The target was an N-acetylglutamate synthase-like GNAT family acetyltransferase from Arthrobacter, or possibly one domain of it: MTTIRESRPSDMPGLAALRAAWAAEQESALQGDPAFEAAFRDWMEANPRKFFVADHDGELVGMLNLMIFERMPKPGTETSCWVYLGNAYVLPDFRNGGIGGRLVEASIGFSQSIKAVRIVLSPSAESRDFYARLGFRSAGELNLLRL

The starting design was a 94-residue minibinder: SRREEAIEALRVVIGFLELFLEDGDEDYLEDALAMLEAAQNNFQDDPDKYESVKAIIQLLRDKVFDNGGEPPSPEGVRSVIEFARSIVDEYARR

Predicted complex (target, then binder):
């Protein structure tokens, strides 16, 4: 059973493991780094983000994160924010079962709940069609979904 | 990789600047600056990328936001895009 949910503090090791798996997939000769989990924790503390995870029977098999950009308030204008969706990854054995779509759908729901005006991302060539099916439109080098 | 992170951030910045050229909506200029500032913070441990982002921020402020008291110009924005693209192209050649 795979559940899509917001991350918890206890998920930090699983998130670091997903990041390491992603890096290893991109560089097949990549060696393990015993200091990586601590470095990932330090990065998370310096770079606050909203993480969504795919939890398969207690194991994290997918993730993404959101950066929330609040615009500076301006007199006479309603305050607003927008969201950048990044670092989406699903383990190879769990791809093509809808987990990626479910992660993005959870992100859209969250973004709507905070009244974000748009979601922005930078798709890979391989993911363009995936995001297009979820309603994202191209805008030059970026994709966006106006909310 | 840190290089891929920089490319991604700069492409988003370029995208916002291009949206400004299409719509004239100055909010996109602020969005580009916000993304640059987030990227700069993300690269505090990588001096090369930190300085590249800082240079783009400085150019954006000088050519677009501080434009002699005049509204942002398409020419100023295109100058920032050209500079940012040169950095993206440099990183992408590896």
């Amino acid at each position: 059973m795979t559940t899509i949910r917001e991350s918890r503090p206890s998920d930090m090791p699983g998130l670091a493991a997903l990041r390491a798996a992603w890096a290893a997939e991109q560089e097949s000769a990549l060696q393990g780094d015993p200091a990586f989990e601590a470095a990932f924790r330090d990065w998370m503390e310096a770079n606050p983000r909203k993480f969504f995870v795919a939890d398969h029977d207690g194991e994290l098999v997918g993730m993404l994160n959101l950066m929330i950009f609040e615009r500076m308030p301006k007199p006479g204008t309603e305050t607003s924010c927008w969201v950048y969706l990044g670092n989406a990854y699903v383990l190879p054995d769990f791809r093509n079962g809808g987990i990626g779509g479910r992660l993005v759908e959870a992100s859209i729901g969250f973004s709507q709940s905070i009244k974000a005006v748009r979601i922005v991302l930078s798709p890979s060539a391989e993911s363009r069609d995936f995001y297009a099916r979820l309603g994202f439109r191209s805008a030059g080098e970026l994709n966006l979904l106006r909310l | 990789s840190r290089r891929e992170e920089a490319i991604e951030a700069l492409r988003v910045v370029i995208g916002f600047l291009e949206l400004f050229l299409e719509d004239g909506d100055e909010d996109y200029l602020e969005d580009a600056l916000a993304m640059l500032e987030a990227a700069q913070n993300n690269f505090q441990d990588d001096p090369d990328k930190y300085e590249s982002v800082k240079a783009i921020i400085q150019l954006l402020r000088d050519k677009v936001f501080d434009n002699g008291g005049e509204p942002p110009s398409p020419e100023g924005v295109r100058s920032v895009i050209e500079f940012a693209r040169s950095i993206v192209d440099e990183y992408a050649r590896r």

The site lay largely along the target's strands, where aromatic residues (Phe69, Trp82, Tyr84) sat among charged ones (Arg71, Arg118, Glu141, Arg146), with the helical Trp43 to one side. The binder met this surface with its first two helices. All structures and binding changes described here came from computation, and none was checked by experiment. Each variant was built on the best design so far, called the current lead.

The first edit, D31W, replaced an aspartate in the binder's second helix that formed salt bridges with target Arg71 and Arg118 and was hydrogen-bonded to Trp82. In silico, it lowered affinity relative to the starting design. The variant could not be placed reliably, but a bulky, neutral indole was presumably a poor substitute for a carboxylate between arginines.

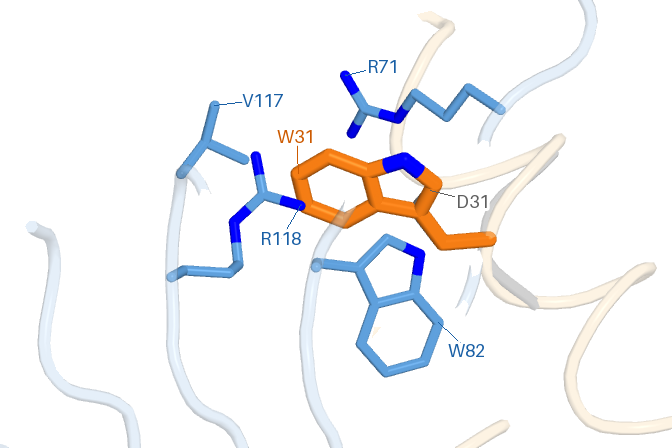
D31W laid onto the earlier pose beside target Arg71, Trp82 and Arg118, with the old side chain gray, the new one orange and target residues blue. Here and below, any dashes link polar atoms that lie close in one sampled model; a bond that most other predictions lack is treated as absent in the text.

D27E lengthened a nearby binder aspartate that paired with target Arg71. Predicted engagement with the target remained about steady, and the edit was not kept. The pose was uncertain, although retaining the negative charge may explain the tolerance.

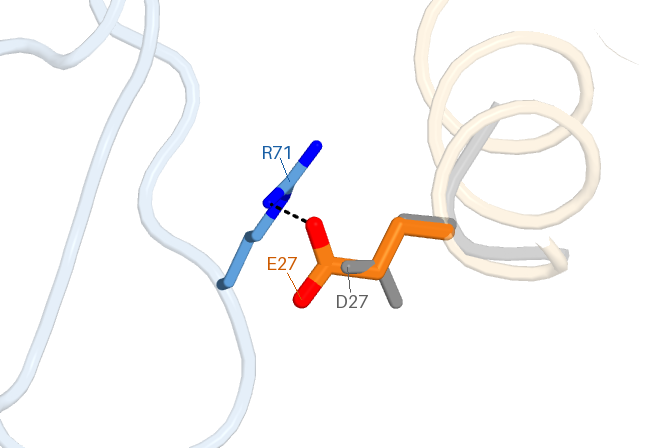
D27E beside target Arg71.

E18Q neutralized a first-helix glutamate that only grazed target Gly140 and Glu141. Set against the starting design, its computed affinity came out even. No dependable pose emerged, and removing this charge was evidently not enough by itself.

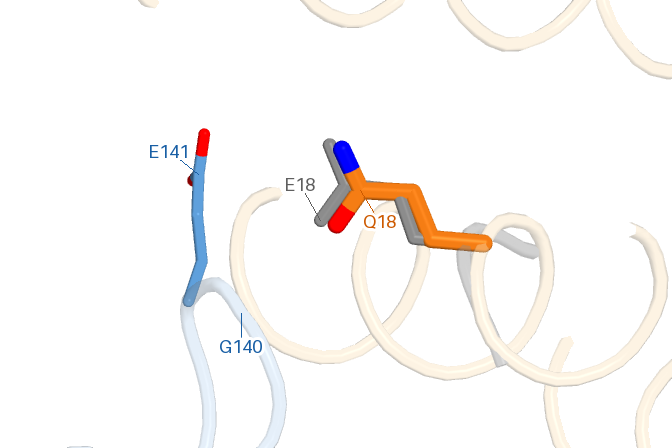
E18Q near target Gly140 and Glu141.

F16Y + E18Q combined that edit with a hydroxyl on binder Phe16, which rested against target Trp82 and Val120. This variant was predicted to bind far more tightly and became the current lead. Tyr16 lay against target Trp82, Arg118 and Leu142, while Gln18 hydrogen-bonded to the backbone of Glu141. Binder Ile14 also reached target Glu141, and binder Met35 reached Trp82. Since E18Q alone had changed little, the tyrosine was probably needed, its polar-tipped ring suiting a partly aromatic, partly charged patch. The two edits may nevertheless have worked together.

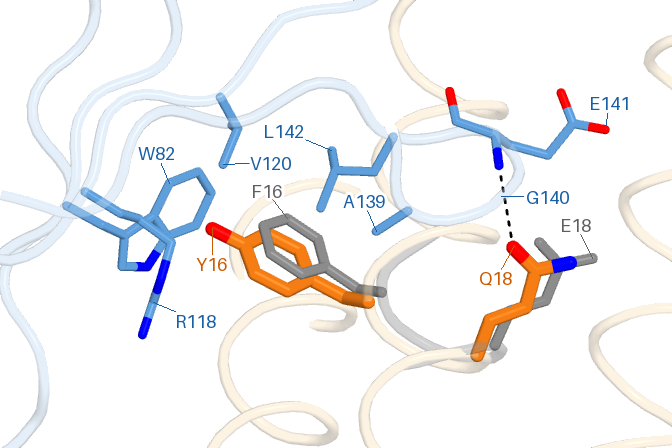
F16Y + E18Q among target Trp82, Arg118, Val120, Glu141 and Leu142.

R11K altered a first-helix arginine that formed a salt bridge with target Glu141. The calculations left affinity essentially unchanged, and the lead stood. Lys11 merely brushed target Ser122 and Glu141, and binder Tyr28 lost its hydrogen bond to target Arg146, suggesting that neither interaction contributed much.

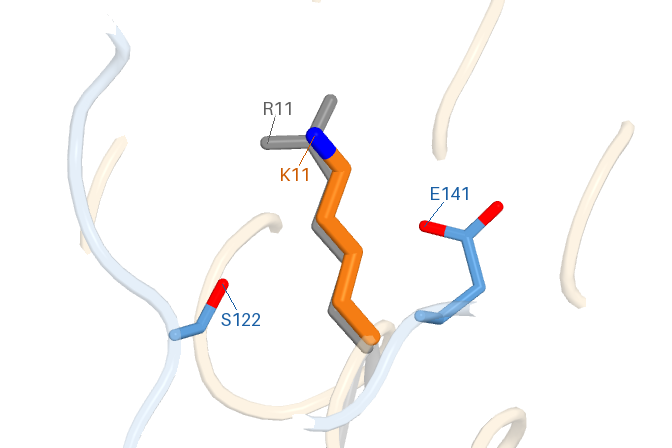
R11K near target Ser122 and Glu141.

E8P + Y16I + L19K changed three first-helix residues: Glu8, which touched target Ser122; Tyr16, set against Trp82, Arg118 and Leu142; and Leu19, which skimmed Ala139, Leu142, Leu144 and Arg146. Modelled engagement fell sharply, and no trustworthy pose was found. Proline could have disturbed the helix, isoleucine lacked the ring, and lysine brought charge to a largely nonpolar patch, but these effects could not be separated.

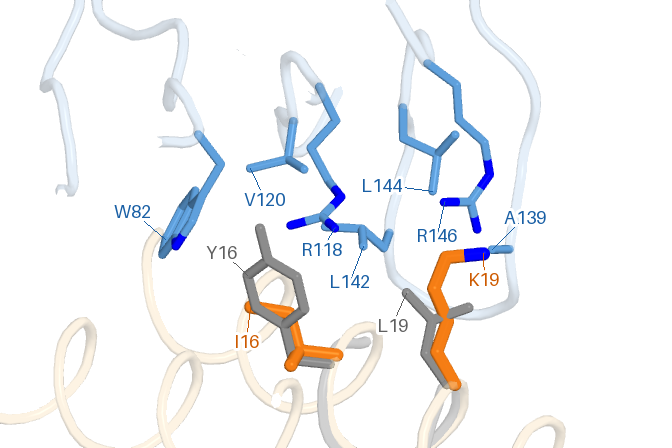
Y16I and L19K laid onto the earlier pose, near target Trp82, Arg118, Leu142 and Arg146.

Y16F + Q18E + Y28R restored the binder's original residues at 16 and 18 and replaced Tyr28, which was hydrogen-bonded to target Arg146. In predicted affinity, it came out far behind the current lead. Its placement was unresolved. Undoing the earlier pair of edits could account for the loss, and an arginine facing target Arg146 may have added repulsion.

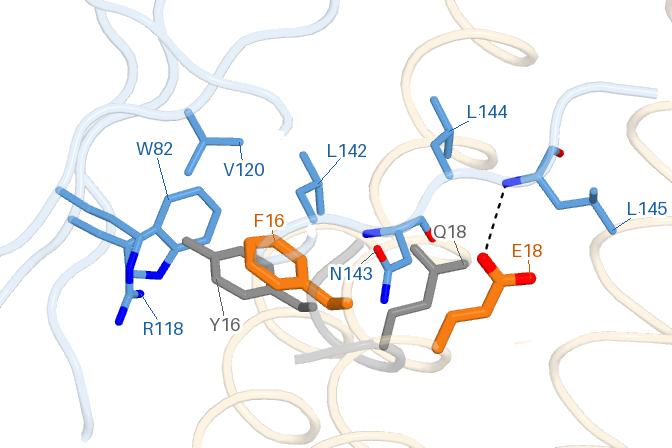
Y16F and Q18E with target Trp82, Arg118, Val120 and Leu142.

Y16F + M35L removed the Tyr16 hydroxyl and exchanged the second-helix methionine nestled among target Phe69, Trp82 and Tyr84. The modelled complex was much looser, with no reliable geometry. Branched leucine may have fitted those rings less well than flexible methionine, although the missing hydroxyl could equally have been responsible.

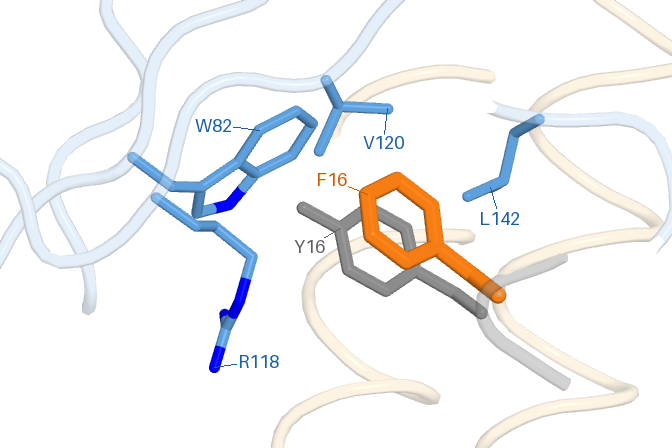
Y16F near target Trp82, Arg118, Val120 and Leu142.

D23E extended a first-helix aspartate that made no lasting contact with the target. In silico, affinity hardly moved, and the edit was dropped. Glu23 did form a salt bridge with target Arg146, but such a pair at the rim of an interface may barely repay the cost of displacing water.

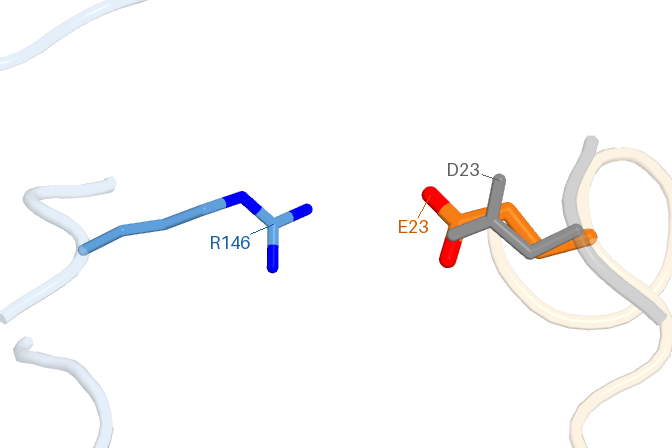
D23E beside target Arg146.

Y16F + L19K again changed the binder tyrosine beside target Trp82 and Arg118, together with the leucine that lightly touched Leu142 and its neighbours. Predicted engagement faded steeply, and the binder found no well-defined position. Lysine may have been unwelcome near target Arg146. However, every variant that had removed Tyr16 had fared similarly, making that loss the simplest shared explanation.

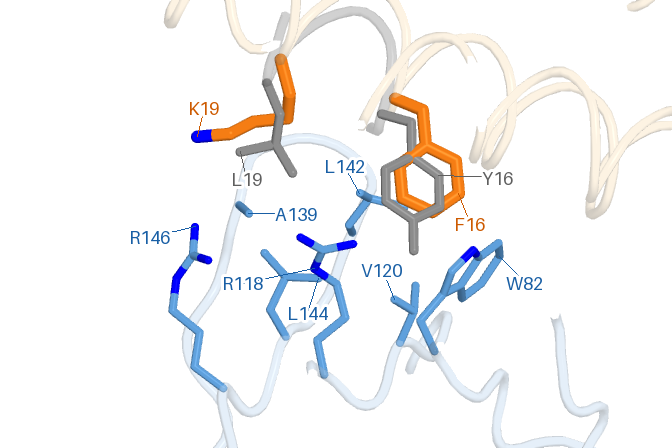
Y16F + L19K with target Trp82, Arg118, Leu142, Leu144 and Arg146.

Q18W + Y28R + D31E replaced the binder residues bonded to the target's Glu141 backbone, to Arg146, and to Arg71, Trp82 and Arg118, respectively. Its computed affinity came out far behind the lead's. With the pose uncertain, the cause could have been bulk at 18, positive charge at 28 or an overlong acid at 31. Keeping Tyr16 was evidently insufficient.

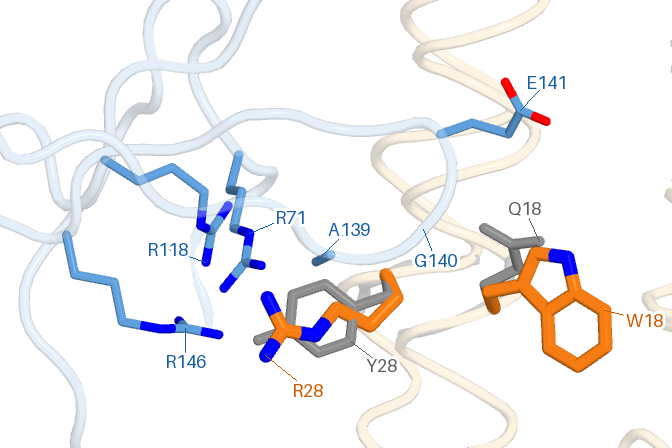
Q18W and Y28R laid onto the earlier pose, near target Arg71, Arg118, Glu141 and Arg146.

N42S shortened a second-helix asparagine that was hydrogen-bonded to target Trp43. The variant was predicted to bind more tightly and became the current lead. Ser42 sat against Trp43 and made backbone hydrogen bonds with target Trp43 and Asn47, so the smaller side chain probably let the helix approach more closely. Elsewhere, binder Ser1, Glu5 and Val12 gained contacts with target Gln26, Arg19 and Leu121, respectively, while binder Arg11 packed less against Glu141 and Tyr28 lost its bond to Arg146.

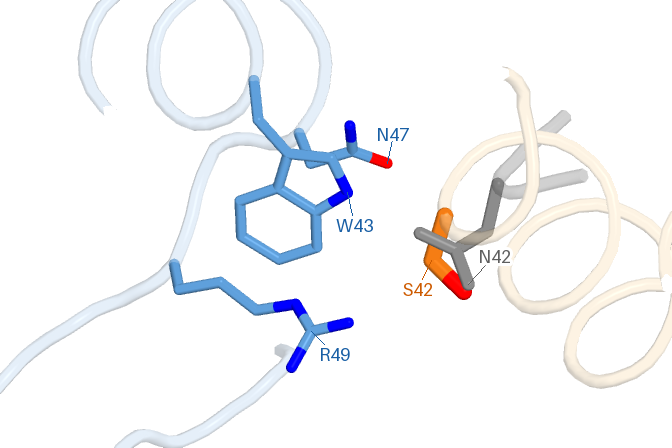
N42S beside target Trp43, Asn47 and Arg49.

N41D + S42N reversed that edit and put a charge on binder Asn41, which was hydrogen-bonded to target Asn47 and the backbone of Ala46. The calculations indicated lower affinity. Asp41 held no stable contact, Asn42 only grazed target Trp43 and Arg49, and the links to target Arg19 and Leu121 disappeared. The reversal alone might explain this, though aspartate also lacked the amide that could donate to a backbone carbonyl.

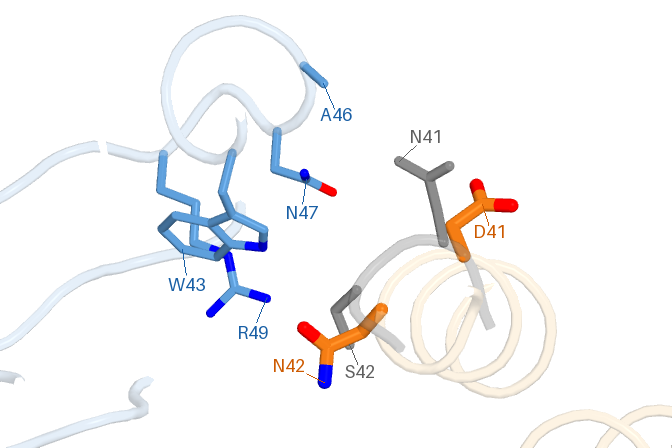
N41D + S42N with target Trp43, Ala46, Asn47 and Arg49.

R11K was then applied to the Ser42 lead, in which binder Arg11 still paired with target Glu141. Modelled engagement remained steady, and the lead was unchanged. Lys11 again made only glancing contact with target Ser122 and Glu141, further evidence that the salt bridge was dispensable.

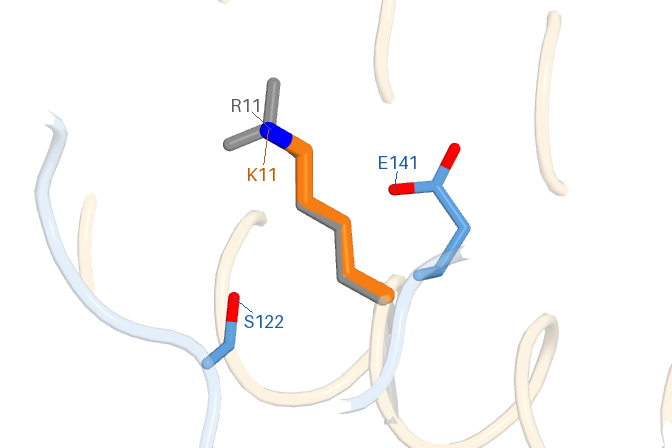
R11K alongside target Ser122 and Glu141.

R2E + D27E reversed the charge of binder Arg2, which lay close to target Arg19, and lengthened Asp27, by then paired with target Arg71 and Lys74. In predicted affinity it came out ahead, and it became the current lead. Glu27 kept the same salt bridges, Glu2 scarcely reached Arg19, and binder Ser42 gained a hydrogen bond to target Arg49. Relief of repulsion at position 2 was the likelier cause, since D27E alone had been neutral, albeit in an earlier background.

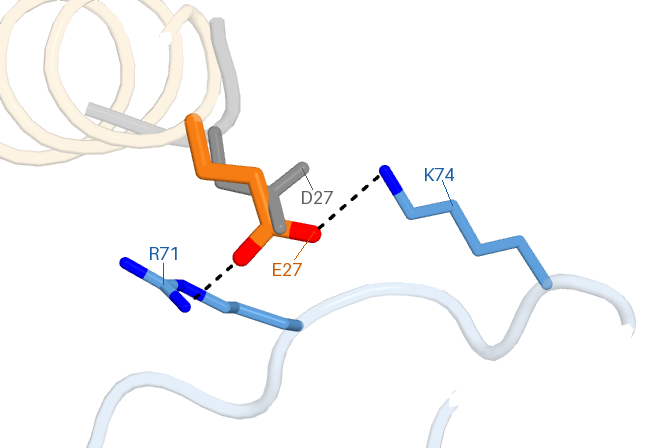
D27E with target Arg71 and Lys74.

E4Q + E8A + R11L removed three charges near the binder's N-terminus, where Glu4 was hydrogen-bonded to target Gln26, Glu8 touched Ser122 and Arg11 paired with Glu141. The modelled complex was tighter, and all three edits were carried forward. Leu11 lay against Glu141, Ala8 just brushed target Tyr84 and Ser122, and both Gln4 and Ser1 of the binder lost contact with Gln26. The contacts did not readily explain the gain. Burying fewer charges or improving helix propensity may have helped, but no single edit could be credited.

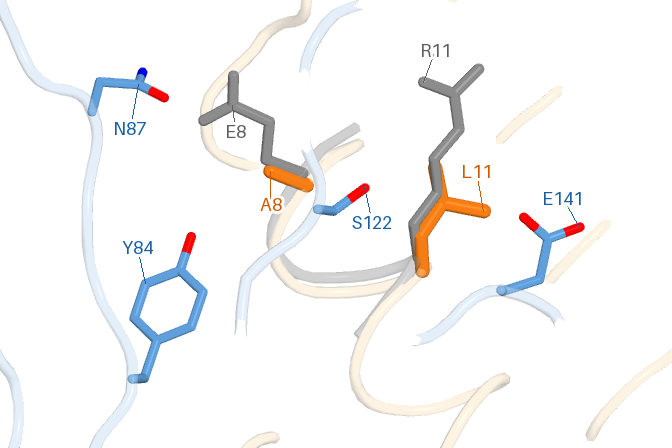
E8A and R11L near target Tyr84, Asn87, Ser122 and Glu141.

S42Q + R94Q enlarged the binder serine bonded to target Trp43, Asn47 and Arg49, and changed the C-terminal arginine, which had no persistent target contact. In silico, affinity fell. Gln42 retained only the bond to Arg49, binder Gln44 lost its hold on Trp43 and Asn47, and Gln94 remained unengaged. Position 42 was the probable cause, consistent with serine having also outperformed the larger asparagine.

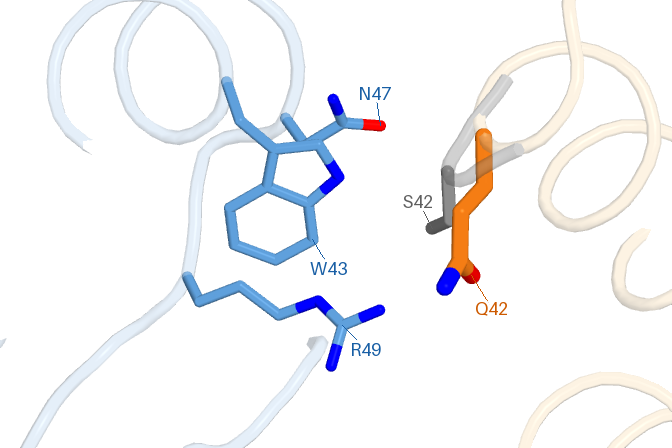
S42Q beside target Trp43, Asn47 and Arg49.

A9M + L11K enlarged a first-helix alanine that lightly touched target Tyr84 and replaced the leucine lying against Glu141. Predicted engagement stayed about level, so neither edit was kept. Met9 settled against target Met67 and Tyr84, but Lys11 made only faint contacts, and binder Gln44 again let go of target Trp43 and Asn47. Gains and losses may have cancelled.

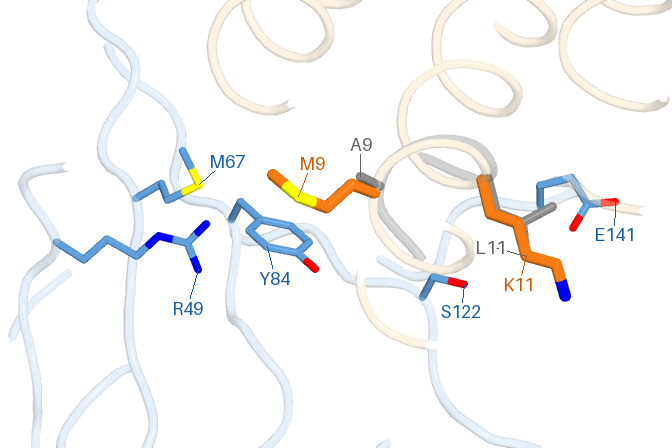
A9M + L11K with target Arg49, Met67, Tyr84, Ser122 and Glu141.

The best design overall therefore carried R2E + E4Q + E8A + R11L + F16Y + E18Q + D27E + N42S: SERQEAIAALLVVIGYLQLFLEDGDEEYLEDALAMLEAAQNSFQDDPDKYESVKAIIQLLRDKVFDNGGEPPSPEGVRSVIEFARSIVDEYARR

It was predicted to bind far better than the starting design, through a confidently modelled interface in which binder Tyr16 also hydrogen-bonded to target Arg118, and binder Arg85 paired with target Glu141.

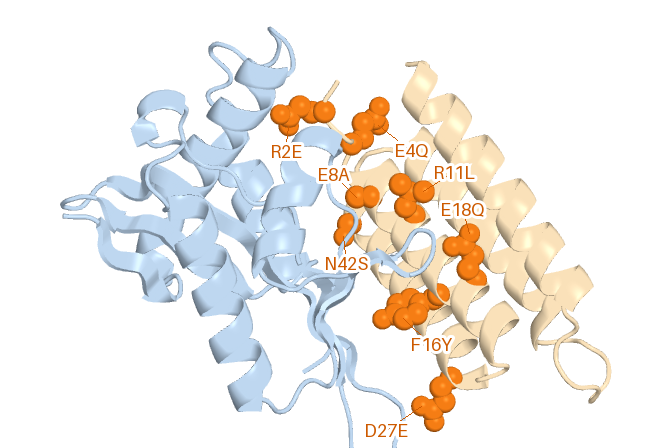
The final complex, with the target pale blue, the binder pale orange and the side chains that differ from the start as orange spheres.

The predictions favored a binder with tyrosine at 16, against target Trp82, Arg118 and Leu142, accompanied by glutamine at 18 for the Glu141 backbone. They favored acids facing the target's basic cluster, with aspartate at 31 and either aspartate or glutamate at 27. Binder Val12, Ala34, Met35 and Ala38 supplied nonpolar cover for the surface around target Phe69 and Tyr84, although most of these were never varied. Near target Trp43 and Asn47, the preference was for a small serine at 42, with Asn41 bonding beside it. Position 11 was tolerant, and salt bridges from 11 or 23 brought no evident benefit.

The predictions argued against tryptophan at 31, larger amides at 42 and, more tentatively, positive charge near target Arg19. Removing Tyr16, or introducing Pro8, Lys19 or Arg28 into the binder, always accompanied large predicted losses, though only in combination with other edits, so these are best treated as risks to avoid.